# Mutating a minibinder against a MarR family regulator

The target is a MarR family transcriptional regulator from Pseudomonadota.

Target sequence: MASEDDKSVANRLFFRLFQVSNILQKQTISEVGLTTVQWAVLGALSRQGFEEGISFNALTEYLVVSRQSLDGVLKRLERDAHVERIPHPDDKRARIILLTRQGRAFWESLQPRIHEFYRDGLGSFSFDETVSLLHYLNKLQHDLEHTAPSAKEETTETR

Starting binder: GPFAGLTPEERARLEKHFREHMAFVQDLIDNAEEVAAGGDPEELRRRLQGVKDKVEAALEQLLRE

Every structure and binding outcome here is computed by a prediction model, not measured.

## F24L and R47L

The binder's Phe24, in helix 1, rests against target Leu134, His135 and Asn138, and its Arg47, in helix 2, against target Phe127. Does putting leucine at both positions gain or lose affinity?

It loses much predicted affinity, and no reliable binding mode emerges. Leucine may cover too little surface at either position. The starting design remains the incumbent, the best so far, on which the next mutant is built.

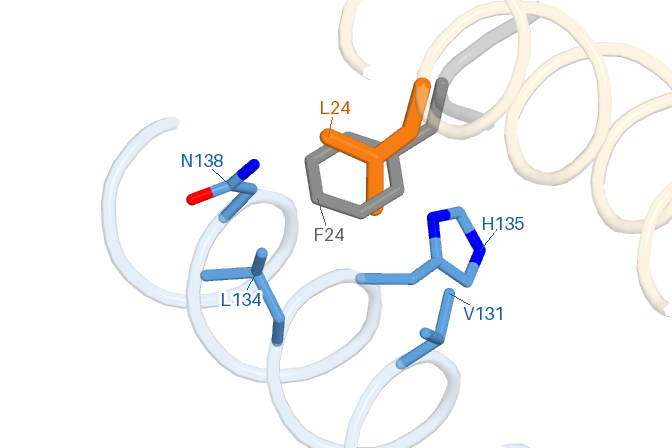
F24L near target Val131, Leu134, His135 and Asn138, with the old side chain gray, the new one orange and target residues blue. The close-ups each come from a single predicted structure, whose polar contacts are dashed; the text goes by what most predictions agree on, which may be fewer bonds.

## L48W and V51H

In binder helix 2, Leu48 touches target Phe127 and Val131, while Val51 touches target Phe127 and Asp128. Is L48W with V51H harmful or helpful?

Very harmful, the prediction suggests, and the binder's placement becomes uncertain. The larger rings may crowd target Phe127. Neither mutation is kept.

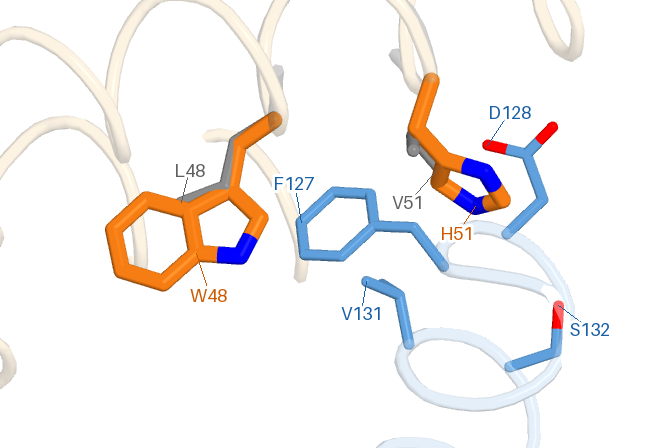
L48W and V51H with target Phe127, Asp128, Val131 and Ser132.

## H21T and R47I

Binder His21, in helix 1, meets target Ser132 and His135, and binder Arg47 meets target Phe127. Would this mutant outperform the incumbent?

No, it is predicted to underperform badly and is dropped. There is no dependable complex to inspect, but the shorter, branched side chains might fail to reach their partners.

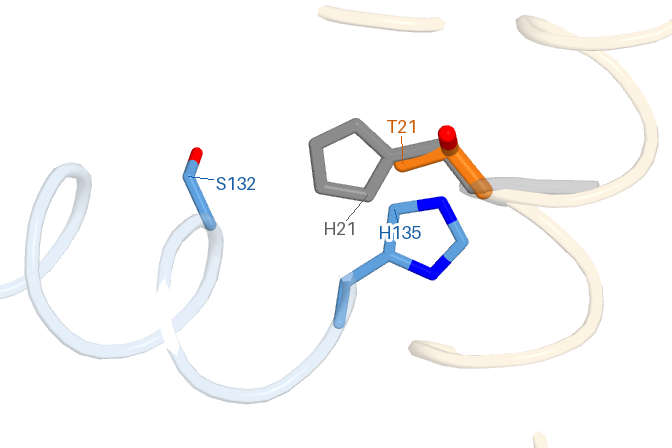
H21T overlaid on the incumbent's pose, with target Ser132 and His135.

## L44Q and L48K

Leu44 and Leu48 of binder helix 2 both contact target Phe127, and Leu48 also reaches target Val131. Do glutamine and lysine improve recognition?

No, predicted recognition worsens sharply, with no clear docking, so the leucines stay. Burying polar groups against this hydrophobic patch is probably costly.

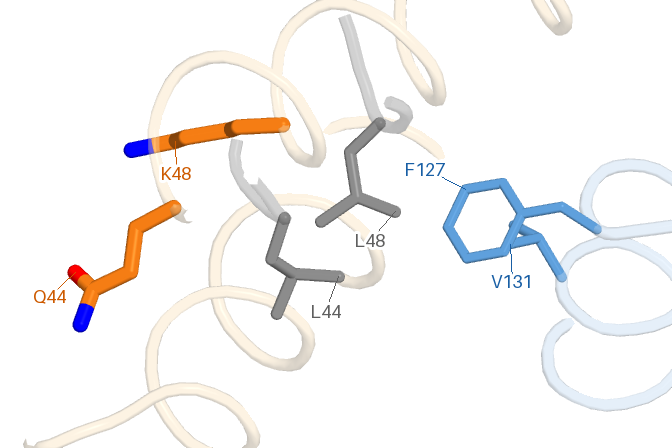
L44Q and L48K overlaid on the incumbent's pose, with target Phe127 and Val131.

## E34V, L48K and K54R

The binder's Glu34 (helix 1) and Lys54 (helix 2) form salt bridges with target Arg47 and Asp128 respectively, and its Leu48 lies against target Phe127 and Val131. Do these mutations improve the binder?

It appears not: modelled binding is far worse, the arrangement is unresolved, and the incumbent stands. Valine cannot form a salt bridge, and Lys48 again brings charge to a hydrophobic spot; either could contribute.

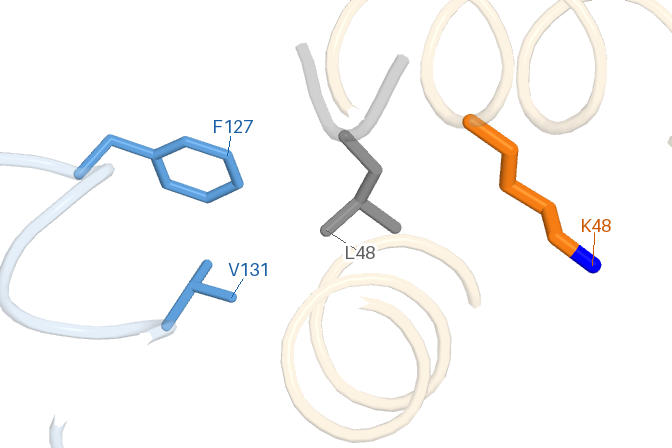
L48K overlaid on the incumbent's pose, with target Phe127 and Val131.

## F24Y, E34R and L48K

Binder Phe24 covers target Leu134, His135 and Asn138, Glu34 pairs with target Arg47, and Leu48 touches target Phe127 and Val131. Would swapping all three be an upgrade?

No, it is a large predicted downgrade without a trustworthy pose, and is discarded. Binder Arg34 might repel target Arg47, compounding L48K. The tyrosine's own effect cannot be separated.

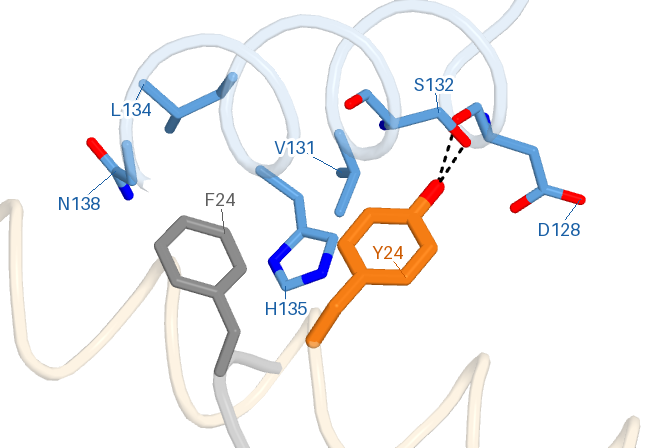
F24Y with target Asp128, Val131, Ser132, Leu134, His135 and Asn138.

## L48F and V51I

Binder Leu48 and Val51 share target Phe127 as a partner. Does enlarging both, while keeping them hydrophobic, gain or lose affinity?

Predicted affinity falls steeply, leaving no settled interface, and both mutations are rejected. Hydrophobicity alone seems insufficient here; size and shape probably matter too.

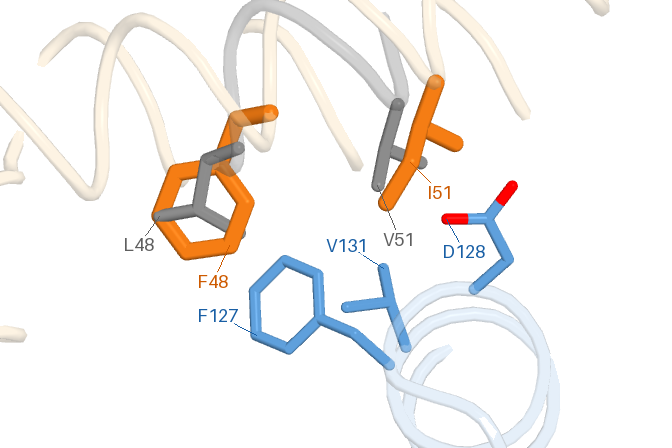
L48F and V51I with target Phe127, Asp128 and Val131.

## F24S, L28V and L44I

Binder Phe24 sits against target Leu134, His135 and Asn138, nearby Leu28 grazes target Leu134, and Leu44 contacts target Phe127. Is this trio of mutations harmful or helpful?

Strongly harmful in the model, which cannot place the binder reliably. Losing the aromatic ring is a plausible cause, though the two beta-branched replacements could also weaken the helices. None carries forward.

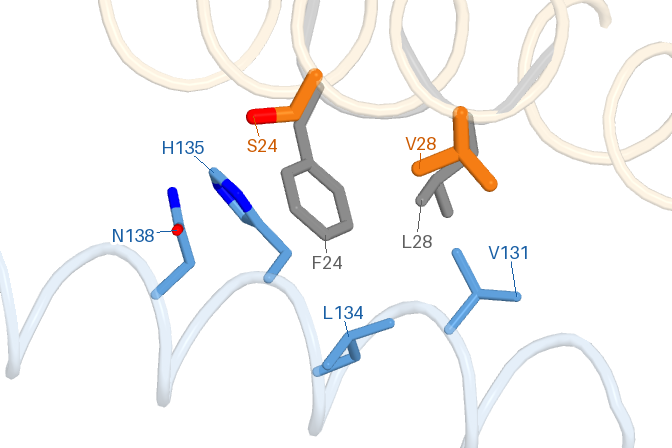
F24S and L28V overlaid on the incumbent's pose, with target Val131, Leu134, His135 and Asn138.

## R47L and L48E

The binder's Arg47 and Leu48 both lean on target Phe127. True or false: this mutant would bind better than the incumbent?

False: it is predicted to do far worse, with no convincing complex, and is set aside. Glutamate probably suits the hydrophobic patch poorly, although losing the arginine may also matter.

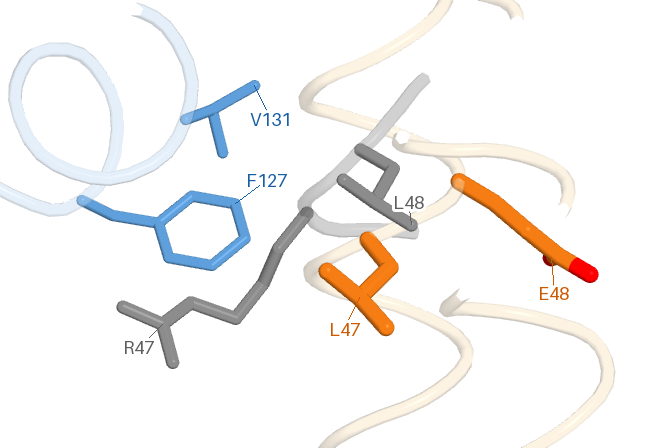
R47L and L48E overlaid on the incumbent's pose, with target Phe127 and Val131.

## F24W and E34Q

Binder Phe24 contacts target Leu134, His135 and Asn138, while binder Glu34 pairs with target Arg47. Do a larger ring and a neutral amide improve recognition?

No, computed recognition is much poorer and the pose is doubtful, so the incumbent holds. Tryptophan may be too bulky, the lost charge may matter, or both.

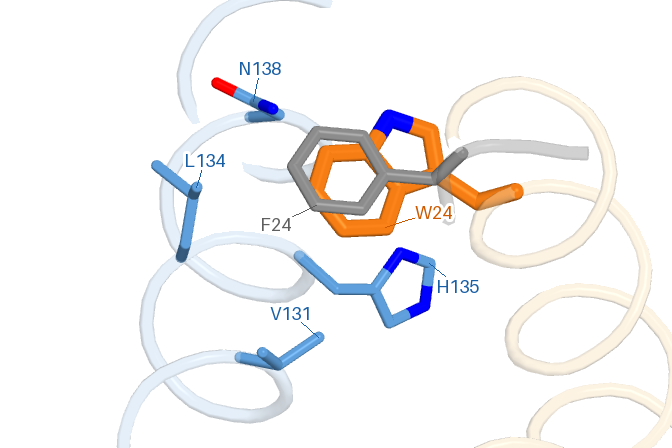
F24W with target Val131, Leu134, His135 and Asn138.

## E20S and H21T

In binder helix 1, Glu20 forms a salt bridge with target Lys139, and His21 touches target Ser132 and His135. Is the binder improved by shrinking both?

It appears not; predicted binding is about the same, and the incumbent stays. Ser20 hydrogen-bonds to target His135 and Thr21 rests against that residue, perhaps offsetting the lost contacts. This tolerance hints that R47I was the greater problem when paired with H21T.

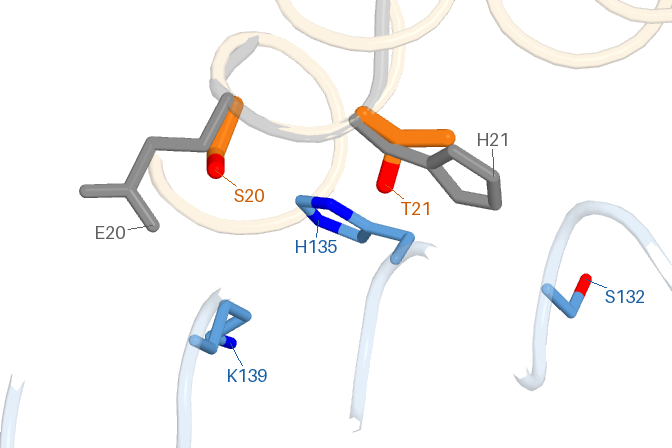
E20S and H21T with target Ser132, His135 and Lys139.

## H21Y and M22R

Binder His21 lies against target Ser132 and His135, while its neighbour Met22 has no lasting target contact. Suppose tyrosine and arginine replace them: is that an upgrade?

Yes, a predicted upgrade, and this mutant becomes the incumbent. Tyr21 keeps both partners, adds target Val131 and hydrogen-bonds to the backbone of target Ser132. Arg22 finds no steady partner, so the longer, hydroxyl-bearing ring is the likelier explanation, though neither mutation is tested alone.

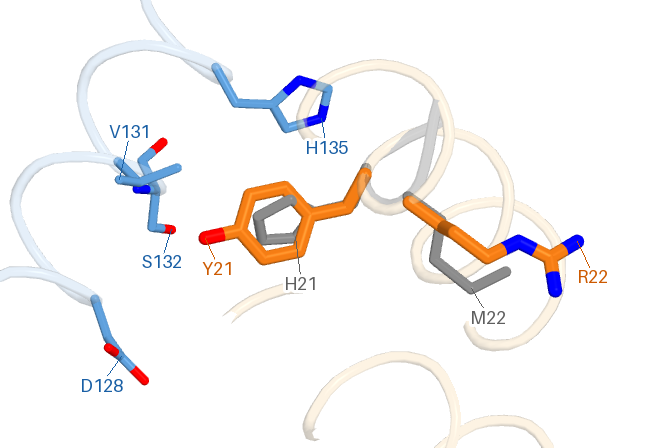
H21Y and M22R with target Asp128, Val131, Ser132 and His135.

## L28P and K54R

Binder Leu28 brushes target Val131 and Leu134, and binder Lys54 pairs with target Asp128. Does this mutant gain or lose affinity?

It loses heavily in predicted affinity, lacks a well-defined pose and is dropped. Proline probably disrupts helix 1. K54R preserves the charge, but both mutants carrying it include harsher changes, leaving its effect unknown.

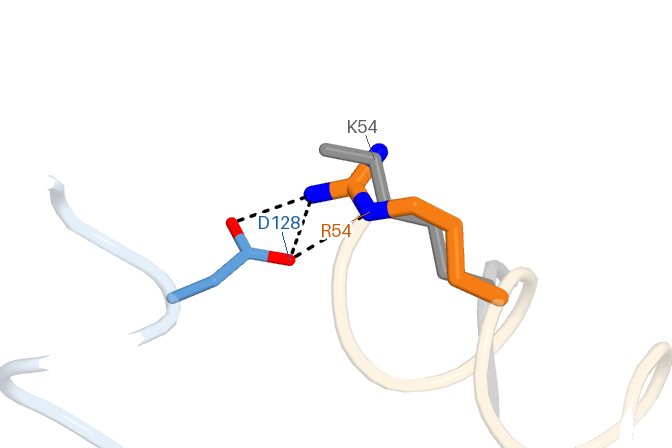
K54R with target Asp128.

## E42D, G50A and E56Q

Glu42, Gly50 and Glu56 sit in binder helix 2 without persistent target contacts. Is changing them harmful or helpful?

Helpful, according to the prediction, and all three join the incumbent. The new residues make no steady contact either, but binder Leu28 now settles against target Leu134, while binder Leu48 loses target Val131. These shifts do not explain the gain; alanine might stabilize the helix better than glycine.

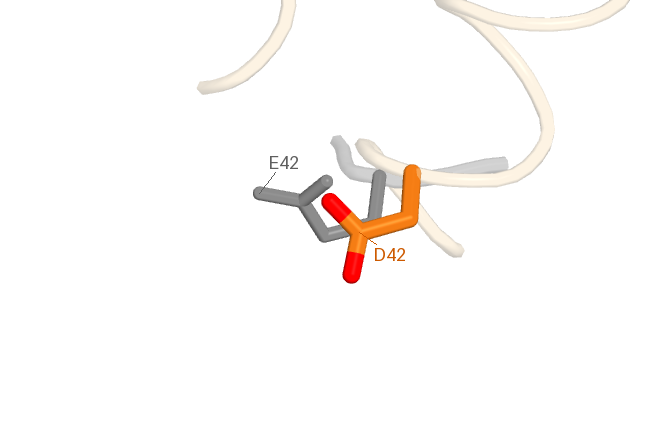
E42D, with no target residue close enough to draw.

## V25I and D27E

In binder helix 1, Val25 just reaches target Val131, and Asp27 has no regular target partner. Would this mutant outperform the incumbent?

Yes, it is predicted to bind better and takes over. Ile25 still only skims target Val131 and Glu27 remains unengaged, but binder Leu48 regains its contact with Val131. Subtle repacking or a steadier helix could be responsible.

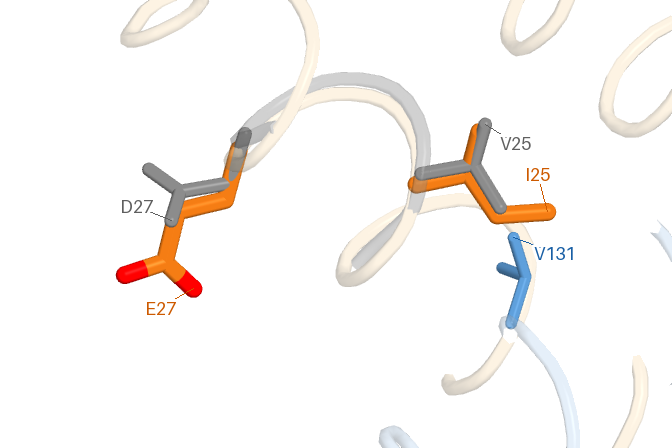
V25I and D27E with target Val131.

## E20D, F24L and L44K

Binder Glu20 pairs with target Lys139, Phe24 covers target Leu134, His135 and Asn138, and Leu44 meets target Phe127. Do these mutations confer better recognition?

No, modelled recognition deteriorates greatly, with no credible docking, and the mutant is discarded. A shorter acid, a missing ring and a charge beside target Phe127 could each contribute.

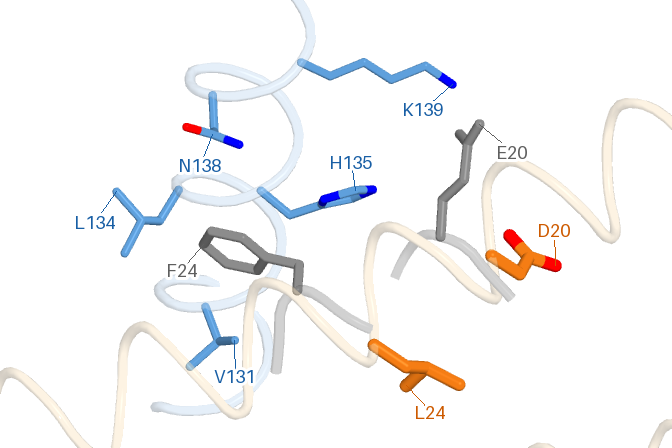
E20D and F24L overlaid on the incumbent's pose, with target Val131, Leu134, His135, Asn138 and Lys139.

## Y21S and I25M

Binder Tyr21 contacts target Val131, Ser132 and His135 and hydrogen-bonds to the Ser132 backbone, while binder Ile25 lightly touches Val131. Is the binder improved by serine and methionine?

It appears not; predicted binding is far worse. Met25 presses against target Val131, but Ser21 only grazes target His135. Binder Phe24 also loses target Asn138, and binder Glu34 loses its salt bridge to target Arg47. Removing the tyrosine may loosen the wider interface, though methionine could also shift it. The incumbent stays.

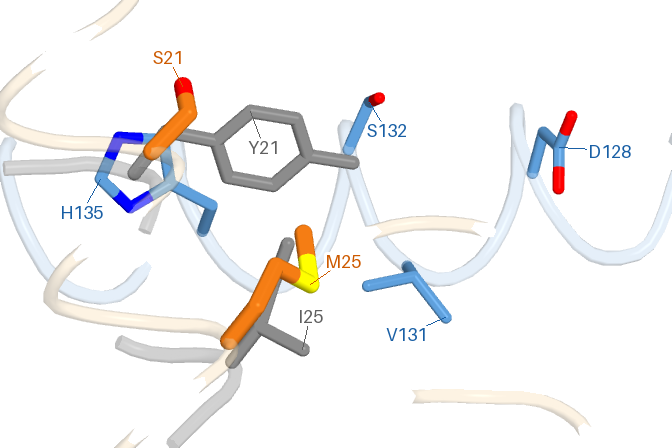
Y21S and I25M with target Asp128, Val131, Ser132 and His135.

## What does this target want from a binder?

The best design carries H21Y, M22R, V25I, D27E, E42D, G50A and E56Q, and is predicted to bind far better than the start, with a confidently modelled interface.

Final binder: GPFAGLTPEERARLEKHFREYRAFIQELIDNAEEVAAGGDPDELRRRLQAVKDKVQAALEQLLRE

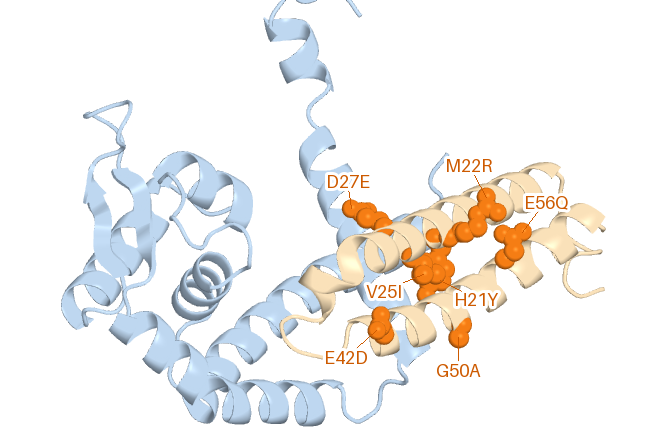
The final complex, with the target pale blue, the binder pale orange and side chains that differ from the start as orange spheres.

On binder helix 1, the predictions favor aromatic side chains around target His135: Tyr21, which also hydrogen-bonds to the backbone of target Ser132, and Phe24, which extends to target Leu134 and Asn138. Binder Leu28 adds contact with target Leu134, and binder His17 with target Tyr136.

On helix 2, they favor modest aliphatic side chains, Leu44, Leu48 and Val51, which join binder Arg47 around target Phe127. Complementary charges complete the interface, with binder Glu20, Glu34 and Lys54 pairing with target Lys139, Arg47 and Asp128 respectively. Mild changes outside these main contacts can also improve predicted binding.

The predictions disfavor new charges or extra bulk against target Phe127 and Val131, replacing binder Phe24 or Arg47, removing the charge of Glu34, cutting Tyr21 down to serine, and proline within helix 1. Every mutant combines several mutations, so each of these preferences is an inference.